# Designing a minibinder against PilT

The target is the twitching motility protein PilT from Bacillota, possibly a single domain of it.

Target sequence: MVRVIFGEKGTGNSKRIIQMANDSVDETQGSVVFIDAEGQYLFDLKHAIRFIDAGHYNINSPKMFYGFLAGIAAQDFDLQRIYVDGFRKLVKHPLNELEAMFAQIQDFADKSGIDIFIGVSEDGGEMPSYLKKYV

Starting binder sequence: GKRNHPATPQDRREEAINAVLPRIIIQLMNEYNGNRKKVRFMKRAIASGKASGEDAAEFRAEIARLNPIMARLDAEISRLKNRVLASKARIAS

Predicted complex (target, then binder):
């Protein structure tokens, strides 16, 4: 399952995703991964969360982002949840060009039995209609 | 937070150290979570009956070995996090 947490920048999306990740530690029977592209939230996360600083990997395209998620899952067969904060710092393409990427991630998540939560902060941005099914 | 005073040489040295500590914290959290995963696997194997007899005894012994290691990792992660936060508070004051 893929879920998008959509909102304007500065409206608390990061705090919401961090709270969801921390709450999930007691709810999940498998590994929880938090991918942080903001570079600020390590200290807010429970230690039982695997933290990844995405700034170290030069992710800058939809294909690289998909490959990064697939790589994380390939290394951890007990992976159950991935939380992504700062997605728009990694993939700056217009949201209306990303429908295929989200569909690919959804198919991967469903086949792998993984839940993926992606924070999407977009200033002044209208949500593309295809994103509504992930919200 | 933003600083009300010019940075001292000691402040700059502490800021340099604090830039390195997050990487160490992440490495320790990864080790901690790797051990949690091993314990989770072994506990499931015992509970399901996939590990029994001598295999279950070996898994219980490994869990008992890993638990204090995990407790030390958890405490060290907390200690380093607190050091960074305290240092940032001193520099900001």
């Amino acid at each position: 399952m893929v879920r998008v947490i959509f909102g304007e920048k500065g409206t608390g999306n990061s705090k919401r995703i961090i709270q969801m990740a921390n709450d999930s530690v007691d709810e999940t029977q498998g590994s929880v991964v938090f991918i942080d592209a903001e570079g600020q939230y390590l200290f807010d996360l429970k230690h039982a969360i695997r933290f990844i600083d995405a700034g170290h990997y030069n992710i800058n395209s939809p294909k690289m982002f998909y490959g990064f998620l697939a790589g994380i899952a390939a290394q951890d067969f007990d992976l159950q949840r991935i939380y992504v904060d700062g997605f728009r710092k990694l993939v700056k393409h217009p949201l209306n060009e990303l429908e295929a990427m989200f569909a690919q991630i959804q198919d991967f998540a469903d086949k792998s039995g993984i839940d993926i939560f992606i924070g999407v902060s977009e200033d002044g941005g209208e949500m593309p209609s295809y994103l509504k099914k992930y919200v | 937070g933003k600083r009300n005073h010019p940075a001292t040489p000691q402040d700059r040295r502490e800021e340099a150290i604090n830039a390195v500590l997050p990487r160490i914290i992440i490495q320790l959290m990864n080790e901690y979570n790797g051990n949690r995963k091993k314990v989770r696997f072994m506990k499931r194997a015992i509970a399901s009956g996939k590990a029994s007899g001598e295999d279950a005894a070996e898994f219980r012994a490994e869990i008992a070995r890993l638990n204090p290691i995990m407790a030390r990792l958890d405490a060290e992660i907390s200690r380093l996090k607190n050091r960074v936060l305290a240092s940032k508070a001193r520099i900001a004051s």

All structures here, and all gains, losses and ties in binding, are computed predictions rather than measurements.

## S78N + K81W

Both positions lie in the binder's second helix. S78 only grazes target H47. K81 hydrogen-bonds to the target backbone at L42 and L45, packs against F43 and H47, and also hydrogen-bonds to H47.

Predicted affinity following S78N + K81W turns out far lower, so the starting design remains the baseline. The complex cannot be modelled with confidence, leaving no new contacts to interpret. Tryptophan plausibly cannot replace lysine's slender reach and charged tip, though N78 may contribute.

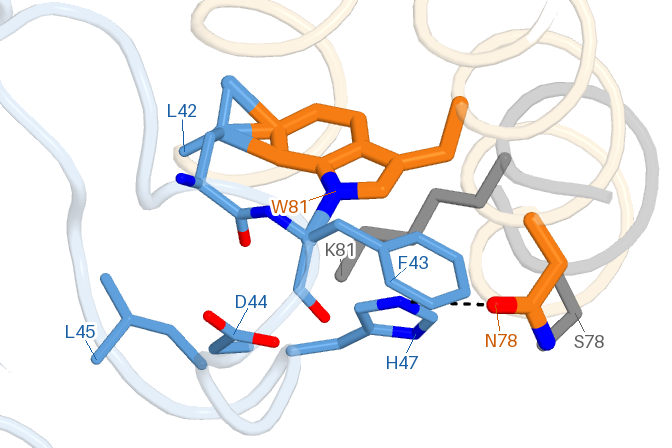
K81W and S78N beside target L42, F43, L45 and H47, with old side chains in gray, new ones in orange and target residues in blue. Dashes in these pictures mark polar contacts in a single prediction; the text follows the consensus of the predictions, so the two can differ.

## N30V + R36A

In the binder's first helix, N30 brushes target F51 and R36 rests against target A48.

Here the pair lowers predicted binding and is discarded. Neither new residue holds a lasting contact. Losing the packing on A48 may be the cost, but the changes are not tested separately.

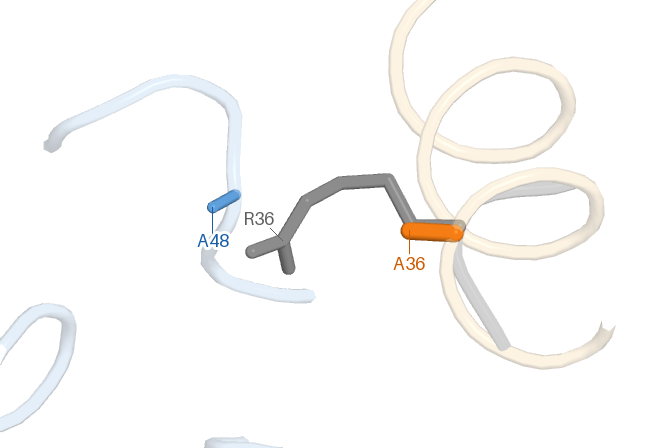
R36A near target A48.

## R44Q + S78M

Binder R44, in the first helix, hydrogen-bonds to the backbone of target Q29 and forms a salt bridge with target D78. Binder S78 has only its faint contact with H47.

The complex bearing R44Q + S78M is predicted to be looser than the baseline, which stands. Q44 scarcely reaches target Q29, while M78 packs on target H47. Neutral glutamine cannot form a salt bridge, and the added packing apparently does not compensate.

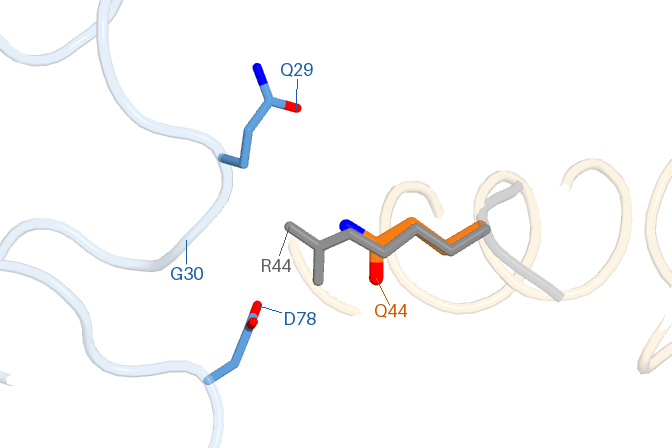
R44Q with target Q29, G30 and D78.

## N30D

This candidate changes only binder N30, the light contact with target F51.

For N30D, predicted binding is higher, and it becomes the baseline. D30 forms a salt bridge with R50 on a target strand. Aspartate is nearly the same shape as asparagine, so the gain probably comes from its charge.

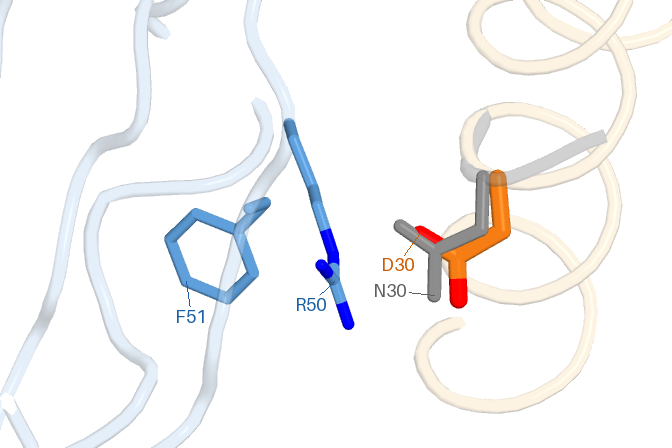
N30D beside target R50 and F51.

## Y32E + D74A

Binder Y32, in the first helix, packs on target loop residues H47 and A48. Binder D74, in the second, hydrogen-bonds to H47.

Modelled affinity following Y32E + D74A turns out much lower, and neither is kept. Both new residues touch H47, and E32 hydrogen-bonds to it. However, binder N33 loses its contacts with target A48 and the I49 backbone, and binder K81 loses its hydrogen bond to H47. The pair seems to unsettle the whole network around this loop.

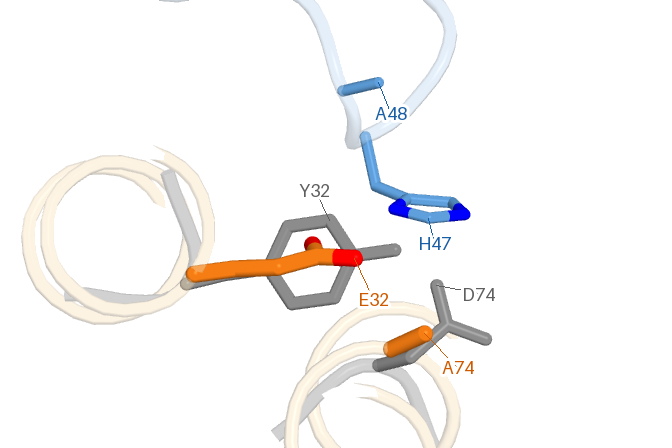
Y32E and D74A around target H47 and A48.

## I26L + S78D

Binder I26, in the first helix, packs on target L42 and F51, while binder S78 sits at the edge of H47.

Here the changes reduce predicted binding, leaving the baseline in place. L26 keeps the same partners, and the binder's new D78 packs on and hydrogen-bonds to target H47. Yet the salt bridge from binder D30 to target R50 disappears, suggesting that a local gain has cost a useful contact elsewhere.

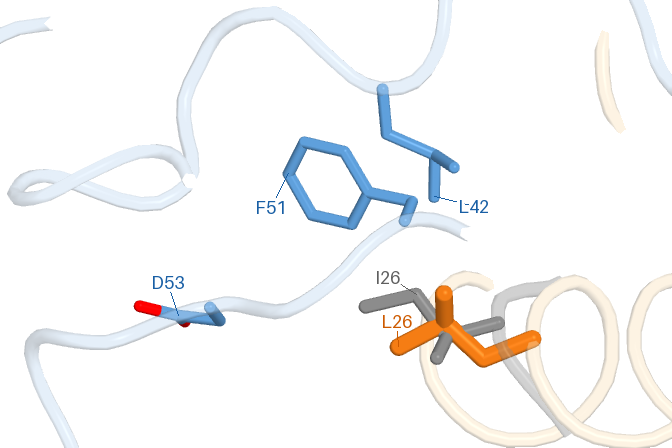
I26L with target L42, F51 and D53.

## A61R

Binder A61, in the second helix, has no stable contact with the target.

The complex bearing A61R is predicted to be about as tight as the baseline, and the change is not adopted. Arginine finds no partner either, probably because this position lies away from the interface.

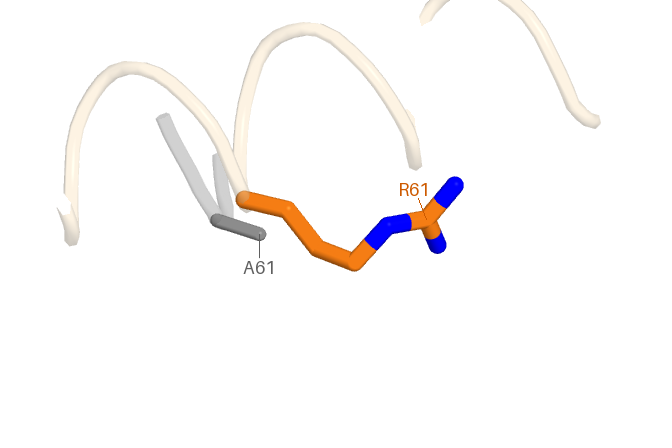
A61R, with no target residue close enough to draw.

## I25T + K37R

In the binder's first helix, I25 packs on target L42 and F43, and K37 forms a salt bridge with target D76.

For I25T + K37R, predicted binding is lower, so the baseline holds. T25 touches the same residues, and R37 keeps the salt bridge and packs on D76. Binder P22 gains contact with target F43, but binder L85 loses it, and binder K81 releases the L42 backbone. Smaller, more polar threonine may suit this hydrophobic patch poorly, though its effect is not isolated.

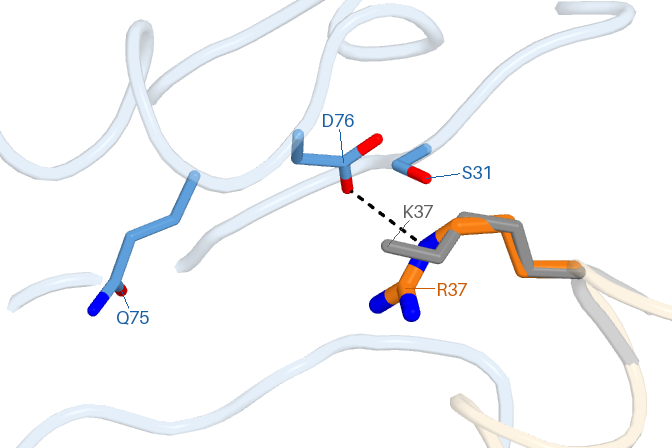
K37R near target S31, Q75 and D76.

## R40K + L85V

Binder R40, in the first helix, packs on target G30, hydrogen-bonds to S31 and the Q29 backbone, and forms a salt bridge with target D78. Binder L85, in the second, packs on target F43.

Computed affinity following R40K + L85V turns out lower, and the pair is dropped. V85 still touches F43, but K40 contacts only Q29, and binder D30 loses its salt bridge. Arginine's broad guanidinium group can probably span partners that lysine cannot, despite their equal charge.

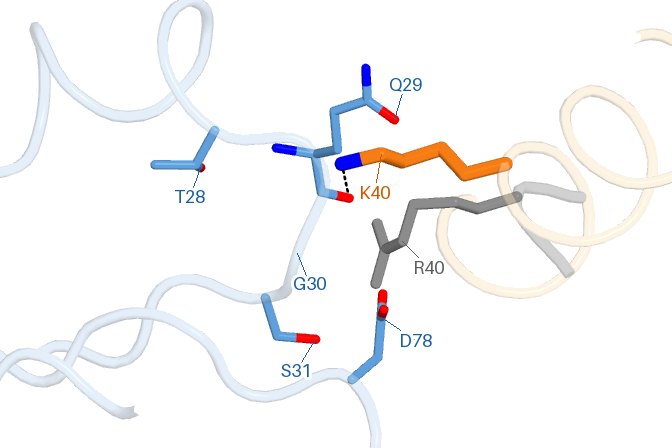
R40K with target Q29, G30, S31 and D78.

## P22Y + F41I

Both sit in the binder's first helix. P22 makes only glancing contact with target L42, and F41 has no consistent partner.

Here the pair raises predicted binding and joins N30D in the baseline. Y22 packs on target G39 and L42 and hydrogen-bonds to D53 and the G39 backbone. I41 packs on target F77. Tyrosine supplies reach and a polar tip that proline lacks, while isoleucine adds hydrophobic contact, so either or both may help.

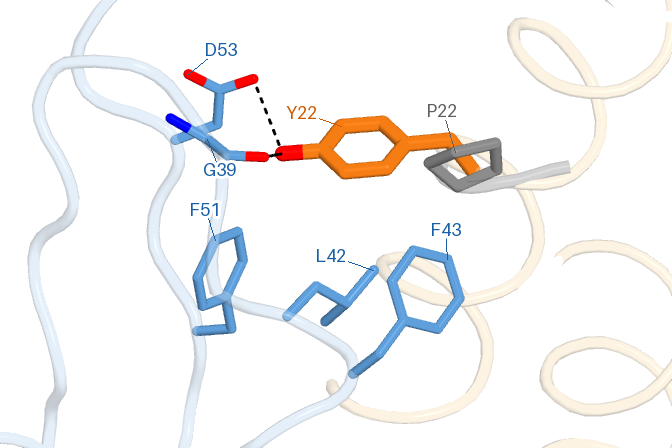
P22Y with target G39, L42, F43 and D53.

## K37R + K50E

Binder K37 packs on target D76 and forms a salt bridge with it. Binder K50, in a loop, has no steady target contact.

The complex bearing K37R + K50E is predicted to be tighter, and both changes carry forward. R37 keeps the salt bridge and now packs on target D78, while E50 remains out of contact. Arginine may fit this acidic loop better, but an indirect effect of E50 is possible. K37R also appeared in a weaker candidate with I25T, so its value may depend on context.

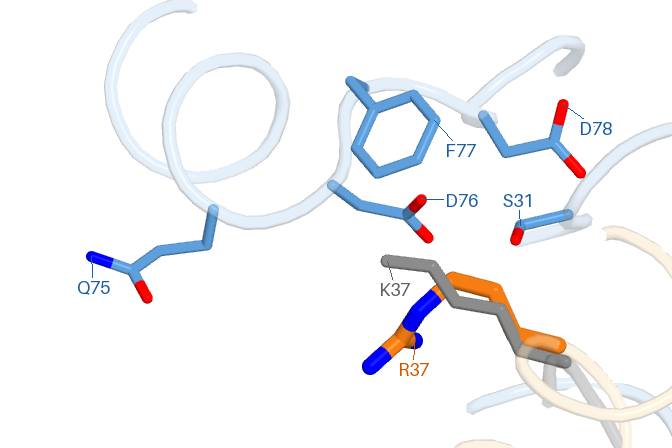
K37R beside target D76, F77 and D78.

## N33A + V84A

Binder N33, in the first helix, hydrogen-bonds to the target backbone at H47 and I49 and packs on A48. Binder V84, in the second, packs on target F43.

For N33A + V84A, predicted binding is lower, and the baseline is retained. A84 still meets F43, but A33 only skims target A48 and R50. A methyl side chain cannot hydrogen-bond, which probably explains at least part of the loss.

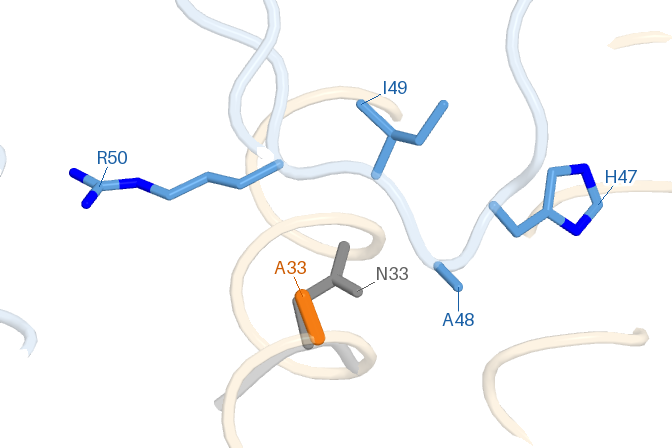
N33A with target H47, A48, I49 and R50.

## K81Y

This change replaces the binder lysine that contacts target L42, F43, L45 and H47.

Predicted affinity following K81Y turns out far lower, so lysine stays. Y81 retains only the packing on F43. Binder Y22 also gains contact with F43 but loses its hydrogen bond to target G39. As with tryptophan, a bulky neutral ring seems ill suited to a site where backbone carbonyls can accept hydrogen bonds from a charged tip.

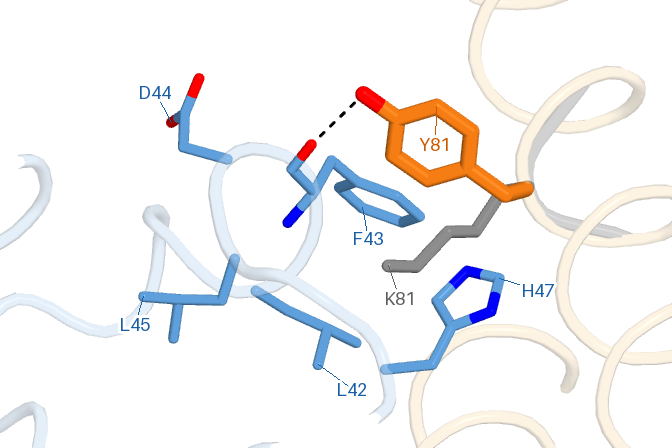
K81Y with target L42, F43, L45 and H47.

## K81R

The same binder lysine, hydrogen-bonded to target H47 and the nearby backbone, now becomes arginine.

Here K81R lowers predicted binding, less severely than tyrosine, and is not kept. R81 preserves the packing and backbone hydrogen bonds but loses the hydrogen bond to H47, and binder Y22 loses its bond to target D53. A long cationic side chain appears to do part of the job, with lysine's compact tip fitting best.

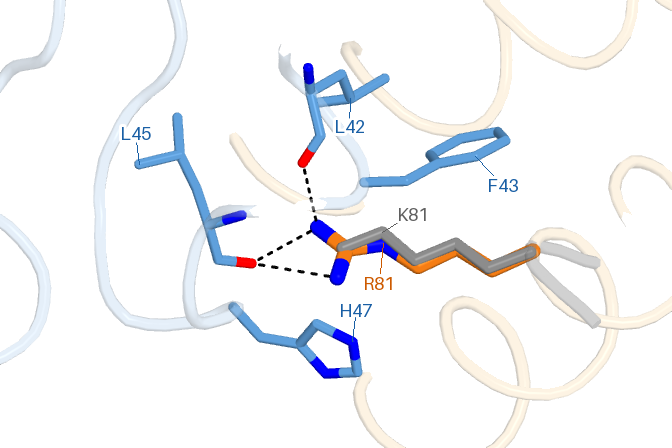
K81R with target L42, F43, L45 and H47.

## I25W + N33Q

Binder I25 packs on target L42 and F43, while binder N33 holds the target backbone at H47 and I49 and touches A48.

The complex bearing I25W + N33Q is predicted to be much looser, and the baseline is unchanged. W25 additionally reaches target F51. Q33 hydrogen-bonds to the backbone of target H47 and A48 instead, and packs on R50. Meanwhile binder I26 and M29 lose target L42, and Y22 loses its bond to G39. The larger side chains may displace their neighbors.

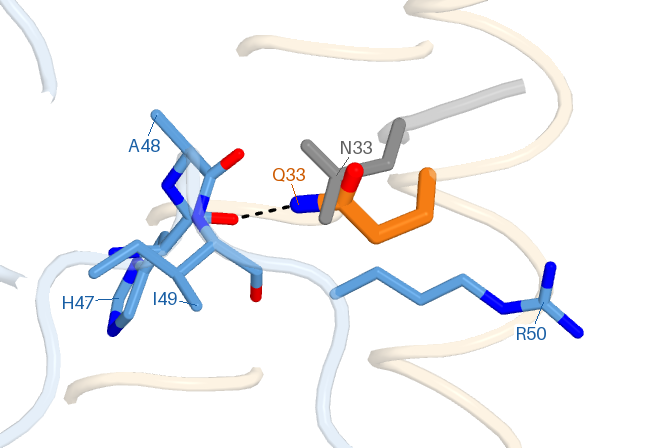
N33Q with target H47, A48, I49 and R50.

## Y22R

Binder Y22 packs on target L42 and hydrogen-bonds to D53 and the G39 backbone.

For Y22R, predicted binding is essentially steady, and tyrosine stays. R22 keeps the backbone bond, packs on G39 rather than L42, and forms a salt bridge with D53. Both side chains are long hydrogen-bond donors, which may explain the tie.

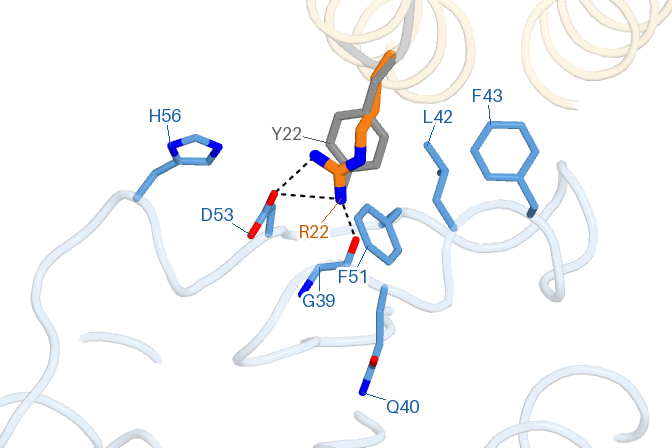
Y22R with target G39, L42 and D53.

## The best design

The best design carries P22Y + N30D + K37R + F41I + K50E. It is predicted to bind far better than the start, with a confidently modelled interface.

Final binder sequence: GKRNHPATPQDRREEAINAVLYRIIIQLMDEYNGNRRKVRIMKRAIASGEASGEDAAEFRAEIARLNPIMARLDAEISRLKNRVLASKARIAS

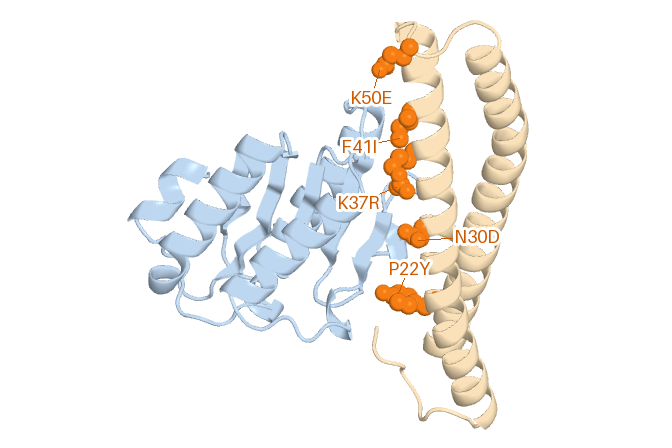
The final complex, with the target in pale blue, the binder in pale orange and side chains that differ from the start as orange spheres.

## What this target wants

The predictions favor medium-sized hydrophobic side chains around target L42, F43 and F51, supplied by binder I25, I26, M29, V84 and L85. Beside them, binder position 22 accepts tyrosine or arginine to reach target G39 and D53.

Around target H47, the models favor precise polar geometry. Binder K81 has the clearest support, and N33 holds the target backbone, with Y32 and D74 completing the network. Elsewhere they favor complementary charge: binder D30 against target R50, and binder R37, R40 and R44 against target D76 and D78, with binder I41 packing on F77 nearby.

The predictions argue against aromatic rings at binder position 81. With less certainty, because the changes come in pairs, they also disfavor shrinking or enlarging residues 25 and 33, replacing R40 or R44, and adding contacts at the expense of existing ones.